Nanobody design against the UPF0102 protein H9943_09415

The nanobody covers a surface of H9943_09415, a UPF0102 protein from Oscillospiraceae, made up of an exposed strand, one face of a helix and the surrounding loops.

Target sequence: MDARTLGAYGESLAAAYYRKQGFEIITANYRTRMGEVDLIVSNGKLLIFVEVKARSRGALAPGRCAVTKSKQRRVIAAAKAYLASHPEWDCAMRFDVYEVTQRGMDYEEICIENAFMV

Starting nanobody: QVQLQESGGGLVQAGGSLRLSCAASGTNFSIYIWGWYRQAPGKQREWVAGINALDITRYADFVKGRFTISRDNAKNTVFLQMNSLKPEDTAVYYCNRRALKRDSADDPWGKGTQVTVSS

The two are predicted to dock like this:
Amino acid sequence: MDARTLGAYGESLAAAYYRKQGFEIITANYRTRMGEVDLIVSNGKLLIFVEVKARSRGALAPGRCAVTKSKQRRVIAAAKAYLASHPEWDCAMRFDVYEVTQRGMDYEEICIENAFMV
Amino acid sequence: QVQLQESGGGLVQAGGSLRLSCAASGTNFSIYIWGWYRQAPGKQREWVAGINALDITRYADFVKGRFTISRDNAKNTVFLQMNSLKPEDTAVYYCNRRALKRDSADDPWGKGTQVTVSS
Repeated sequence: MDARTLGAYGESLAAAYYRKQGFEIITANYRTRMGEVDLIVSNGKLLIFVEVKARSRGALAPGRCAVTKSKQRRVIAAAKAYLASHPEWDCAMRFDVYEVTQRGMDYEEICIENAFMV
Repeated sequence: QVQLQESGGGLVQAGGSLRLSCAASGTNFSIYIWGWYRQAPGKQREWVAGINALDITRYADFVKGRFTISRDNAKNTVFLQMNSLKPEDTAVYYCNRRALKRDSADDPWGKGTQVTVSS
């Protein structure tokens, strides 16, 4: 599976995970000049900004691919832009990383809650 | 169970400054909205300032740029920097987090910290 297709599938897996946890998908692939966030989800009490990381087991990357500080800043900037245009959100908020690792025909999924903070 | 400890109050001359601190425990500090409130004798408690998980801040109109709310997630602490203090700022100051809707129990208030501004 190429990287673009794996990324899109990883986002679908993340969306399914959050729906199973009782969240609605508010928007996906929110992009601005200053940054982007892969998923924005909510259950009415908690708004979560999600970065999805998808990789293949055969990749040369280290066993753990942390979200860089630069990427964290872009996600935070996108979250702030989203809130500026959606002032109705006045609740608890969190940044998650959803990791998807392709292992041949199988996928390993890990949700890292509150993975980074402003 | 949320536990709150306010500190940093005291007696100060008008025009002076104080920095209040509120240490929180028993909660996931970083995700909630935190606020400062104050209560003067004979008056109802009123909201002063708030800060959310993205460090977006809001202030009551009477603050007029004199106070700054901030937080430190590593210390589970919210702060209120108060500058250009006036006698009408005299009150007990409290912190609290915003309760989650409907399903949240009322959070207890701390003891607060007294701020007294003399003319």

Numbering is sequential along each chain, with no antibody scheme. Target residues are always labelled as such; all others are the binder's. The structures and binding effects described here are all computed, and none is measured.

At the start, I31 in CDR1 forms a backbone hydrogen bond with target M93 on the strand. L54 in CDR2 sits between helix and strand, among target A79, K80, L83, M93, F95 and V118. R98 in CDR3 forms a salt bridge with target D90. Each step mutates the working design, the best one so far.

Step 1. With N28D, S30N and K101A, affinity for the target is predicted to increase. In CDR1, N30 keeps serine's hydrogen bond to target N114 and its packing against target M117. Positions 28 and 101 lose faint contacts with target N114 and K45, respectively. The contacts do not explain the gain. All three mutations enter the working design.

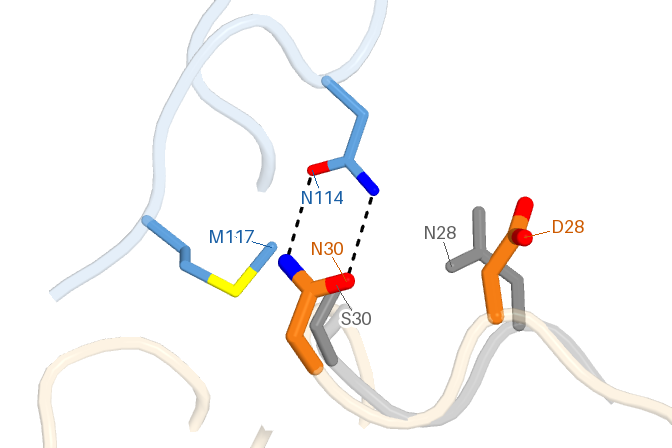
S30N and N28D beside target N114 and M117, with old side chains gray, new ones orange and target residues blue. The close-ups each come from a single predicted structure, whose polar contacts are dashed; the description keeps to bonds found in a majority of the models.

Step 2. Under L54Y and R58I, predicted affinity goes down sharply. Both lie in CDR2, where L54 fills a largely hydrophobic pocket and R58 only grazes target D90. The variant cannot be placed reliably. Tyrosine may be too bulky for the pocket, though its effect is not isolated.

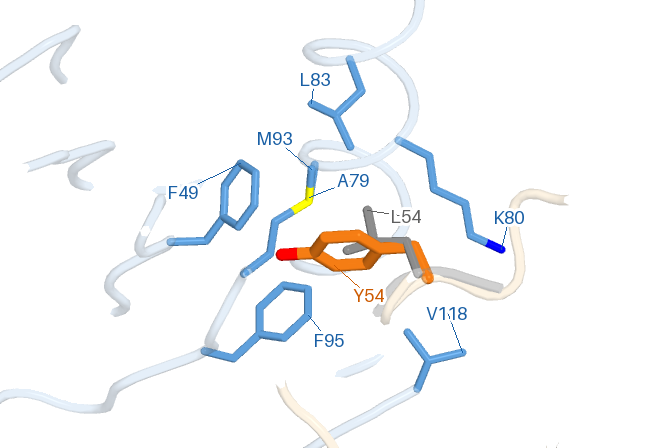
L54Y laid onto the earlier pose, with target L83, M93 and F95.

Step 3. For N30V and D103S, the model expects binding to fall steeply. No dependable complex emerges. D103 in CDR3 has no steady contact to lose, so suspicion falls on valine, whose side chain cannot reproduce the hydrogen bond from N30 to target N114.

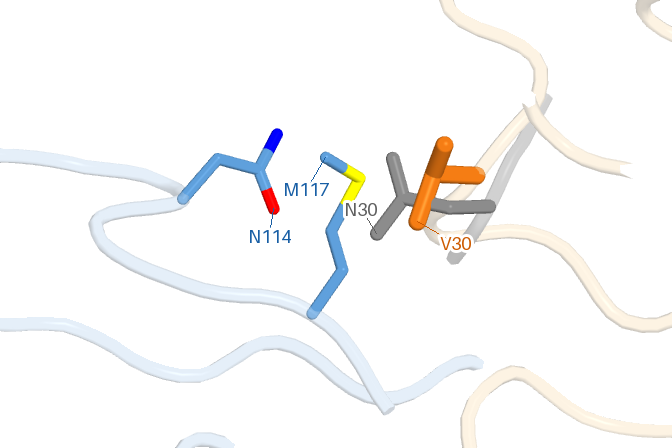
N30V beside target N114 and M117.

Step 4. The variant with N30F, I33V and I56L, modelled with the target, is seemingly a much weaker binder. Its placement is uncertain. Phenylalanine removes a polar partner for target N114, valine shortens the side chain lying against target D90 and C91, and leucine reshapes one that brushes target L83. Any of these could contribute.

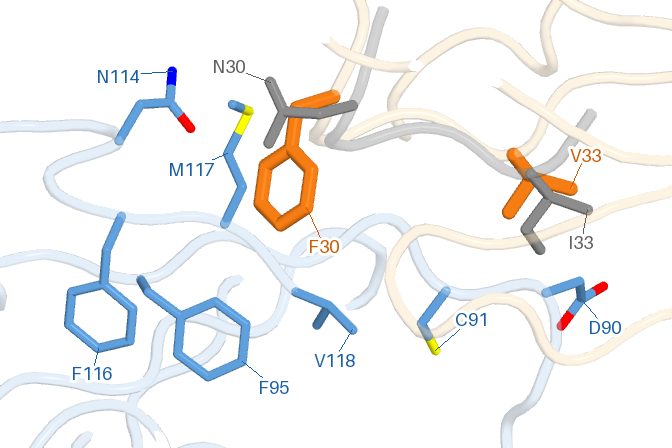
N30F and I33V with target D90, C91, N114 and M117.

Step 5. In the event of I31K, I33D, L54F and R98S, affinity is expected to decrease greatly. The model finds no convincing arrangement. Charges replace the isoleucines beside target R94 and C91, plausibly meeting repulsion from target R94 and D90. Position 54 also gains a ring, while R98, by now only loosely touching target D90, loses its charge.

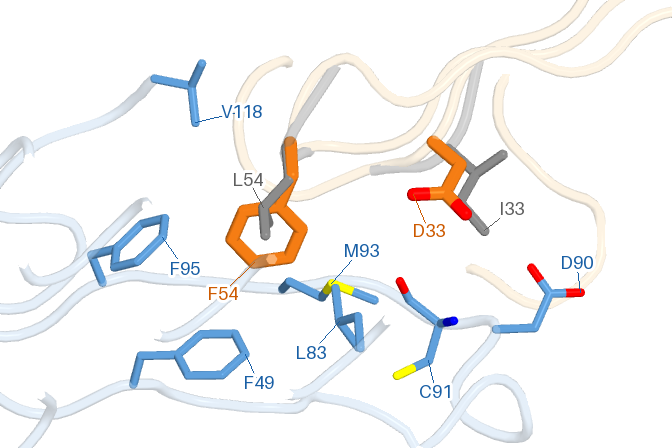
L54F and I33D laid onto the earlier pose, with target D90, C91, M93 and F95.

Step 6. Under N30S and I33S, computed affinity drops a long way. The new contacts cannot be read with confidence. Serine at 30 makes the same contacts as asparagine in the starting design, so the likelier cause is losing the hydrophobic bulk of I33 against target D90 and C91.

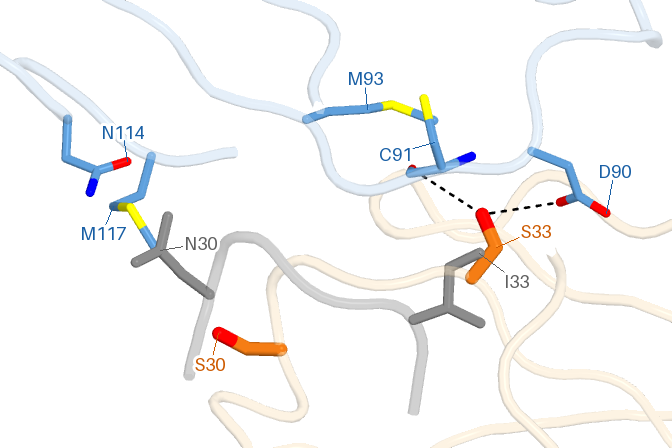
I33S and N30S with target D90, C91, N114 and M117.

Step 7. For I31R, A53P and I56L, the model expects binding to fall heavily. It gives no trustworthy pose. In the working design, I31 and A53 both meet target M93, while I56 is peripheral. Arginine may be repelled by target R94, and proline may distort CDR2 just before L54.

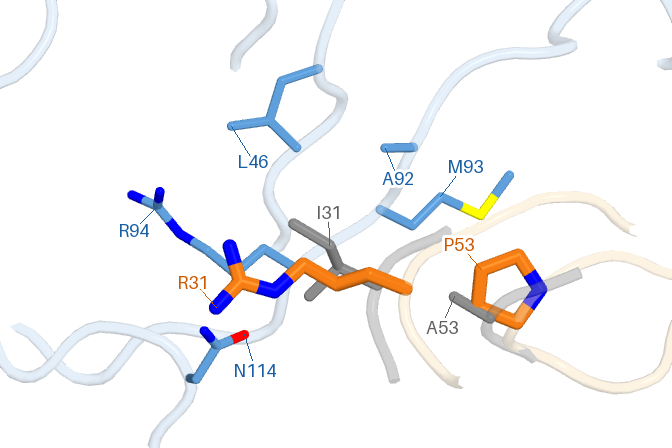
I31R and A53P with target A92, M93 and R94.

Step 8. The variant carrying L54Q, R58T, R98H and R102L appears, as modelled, to bind far more weakly. Its position on the target is unresolved. Glutamine puts a polar amide where leucine meets target L83, M93 and F95, probably a poor exchange. Three arginines also go, with R58 and R98 lying near the acidic target D90.

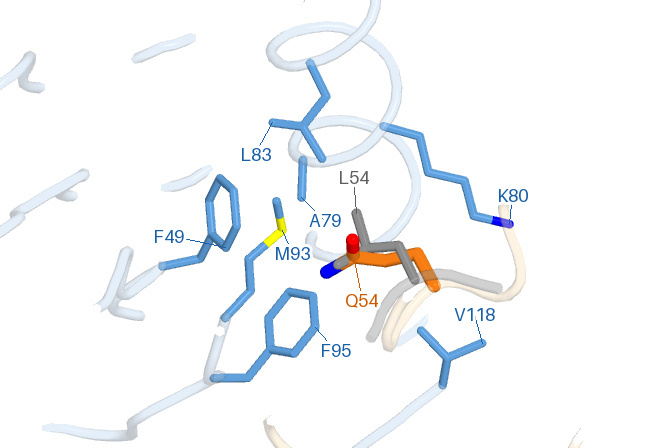
L54Q laid onto the earlier pose, with target L83, M93 and F95.

Step 9. With N52W, R98H and D103L, affinity is predicted to decrease markedly. No clear binding mode remains. Beforehand, N52 in CDR2 skims target M93, R98 skims target D90, and D103 has no stable partner. Such light contacts explain little, although tryptophan might crowd the interface.

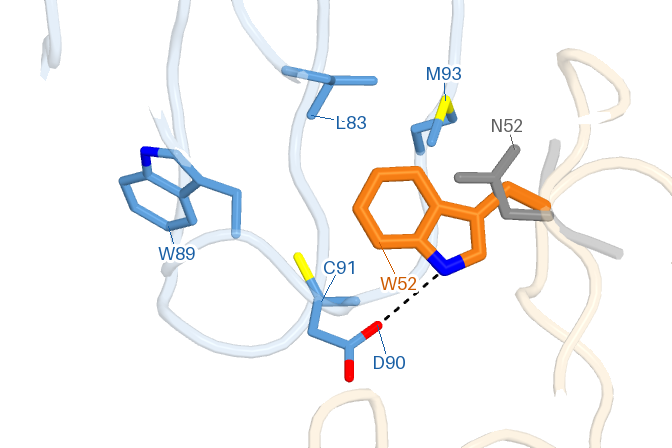
N52W with target L83, W89 and M93.

Step 10. Under I33S, L100S and R102G, predicted affinity goes far down. The variant does not dock convincingly. I33 rests on target D90 and C91, and L100 in CDR3 lightly touches target C91 and A92, so two small polar serines may leave this patch poorly covered. Glycine could also loosen CDR3.

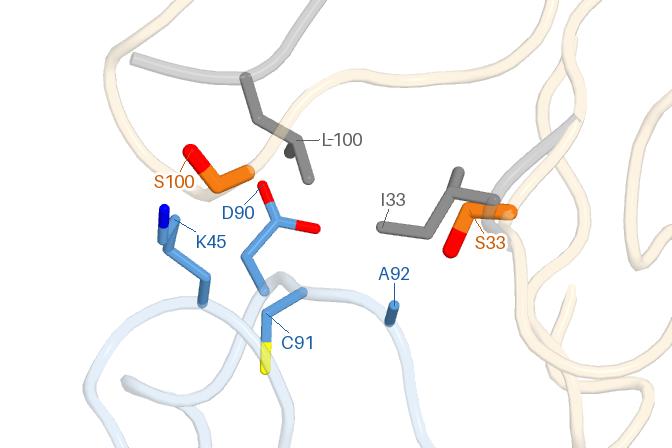
L100S and I33S laid onto the earlier pose, with target D90, C91 and A92.

Step 11. For W34Y, A99T, S104E and D106G, the model expects binding to rise. Unlike alanine, T99 packs against target K45 and forms a backbone hydrogen bond with target A92. The other three positions make no steady contact before or after. Elsewhere, A101 gains a backbone bond to target D90, L100 settles against target C91 and D28 hydrogen-bonds to target N114, while I33 leaves target D90. Closer backbone pairing by CDR3 plausibly explains the gain, though no single mutation can be credited. All four are carried forward.

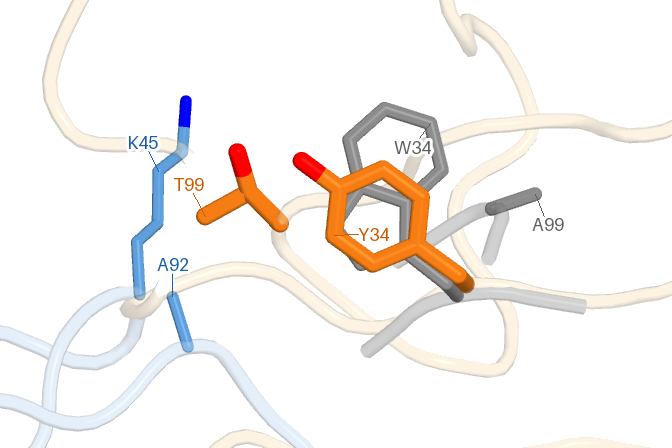
A99T and W34Y with target K45 and A92, the old binder laid onto the new pose.

Step 12. The variant with D28N, I31L, L54G and L100I is seemingly a far weaker binder in the model. No reliable complex is found. Glycine would empty the pocket around target M93 and F95, a likely cost. The other mutations alter residues touching target N114, R94, K45 and C91, and may add to it.

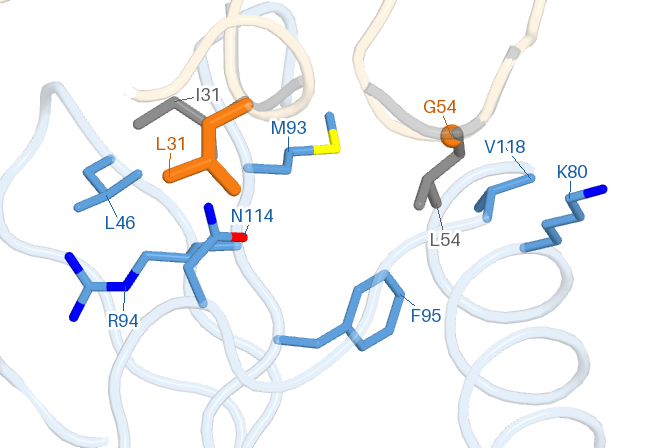
I31L and L54G laid onto the earlier pose, with target M93, R94 and F95.

Step 13. In the event of D28I, N30S, Y34W and A101P, affinity is expected to decrease steeply. I28 loses the hydrogen bond to target N114, S30 keeps asparagine's contacts, and W34 stays off the target. P101, which has no backbone NH, loses the bond to target D90, and T99 lets go of target K45 and A92. New packing by Y32 on target A92 and I33 on target D90 apparently cannot compensate.

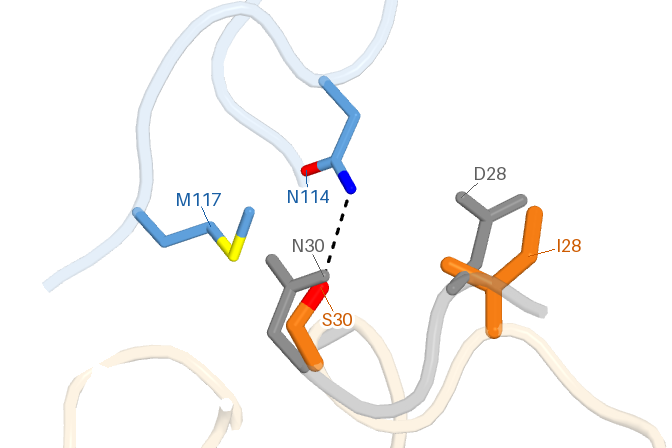
N30S and D28I beside target N114 and M117.

Step 14. Under L54F, R58L, L100F and A101P, computed affinity goes down greatly. The bound geometry is unclear. Rings replace the leucines in the pocket and against target K45 and C91. Two links to target D90 are also at stake: the salt bridge R58 now makes, and the backbone bond from A101. Their shares cannot be separated.

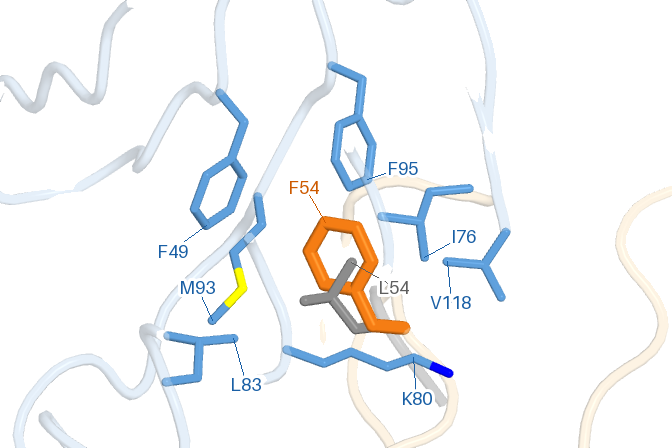
L54F laid onto the earlier pose, with target L83, M93 and F95.

Step 15. For I31Y, D55E, I56L and T99N, the model expects binding to fall sharply. It cannot settle on a placement. I31 and T99 bond to the backbone of target M93 and A92, and replacing these β-branched, strand-favoring residues may weaken that pairing. The changes beside target V118 and L83 are more conservative.

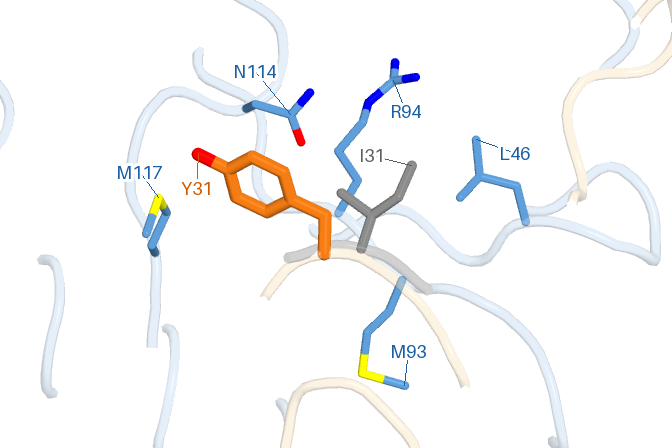
I31Y with target L46, M93 and R94.

Step 16. The I33L and D103G variant, modelled in complex with the target, is seemingly a stronger binder. L33 lies against target C91 as isoleucine does, and position 103 still has no steady contact. E104 gains a salt bridge to target K45, while L100 loses its packing against target C91. Glycine may help CDR3 turn E104 toward the lysine, but neither mutation is tested alone. Both join the working design.

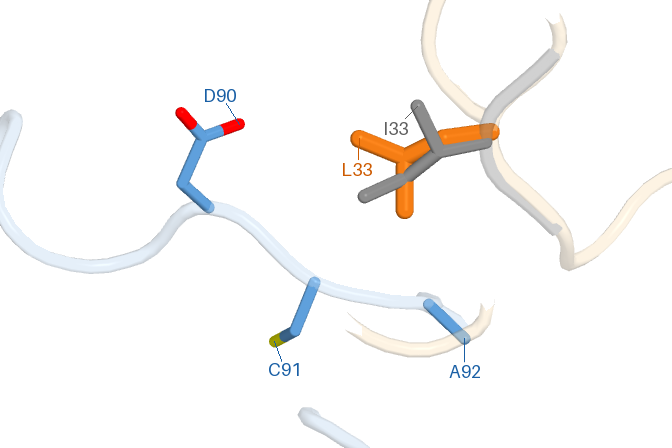
I33L with target D90, C91 and A92.

Step 17. With Y32M and L100Y, affinity is predicted to decrease greatly. Position 32 grazes target A92 either way. Y100 trades leucine's packing against target K45 for glancing contacts with target K45, D90 and C91. T99 and A101 lose their backbone bonds and D28 its bond to target N114, although I56 gains packing against target L83. The larger ring may push CDR3 out of position.

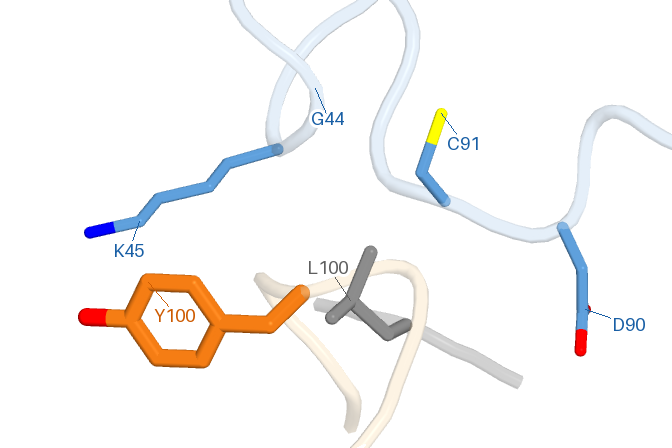
L100Y with target G44, K45, D90 and C91.

The best design is the one from step 16, predicted to bind far better than the start. It carries N28D, S30N, I33L, W34Y, A99T, K101A, D103G, S104E and D106G.

Final sequence: QVQLQESGGGLVQAGGSLRLSCAASGTDFNIYLYGWYRQAPGKQREWVAGINALDITRYADFVKGRFTISRDNAKNTVFLQMNSLKPEDTAVYYCNRRTLARGEAGDPWGKGTQVTVSS

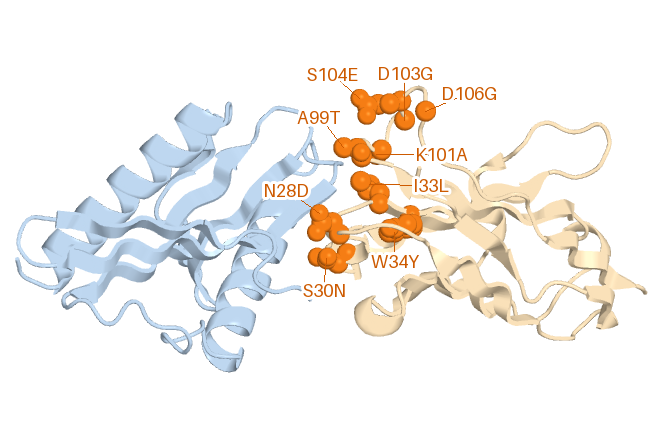
The final complex, with the target pale blue, the binder pale orange and side chains that differ from the start as orange spheres.

The predictions favor a binder that pairs with the target's backbone: I31 with target M93, T99 with target A92 and A101 with target D90. They favor leucine at 54 in the hydrophobic pocket, leucine or isoleucine at 33 against target C91, and leucine at 100 against target K45. Polar side chains suit the edges, where D28 and N30 hydrogen-bond to target N114, R58 pairs with target D90, and E104 with target K45.

Because every step combines mutations, what to avoid is inferred. The predictions disfavor variants with aromatic, polar or glycine replacements at 54, smaller or polar residues at 33, hydrophobic residues at 30, proline at 101, or the tested replacements of I31, T99 and L100.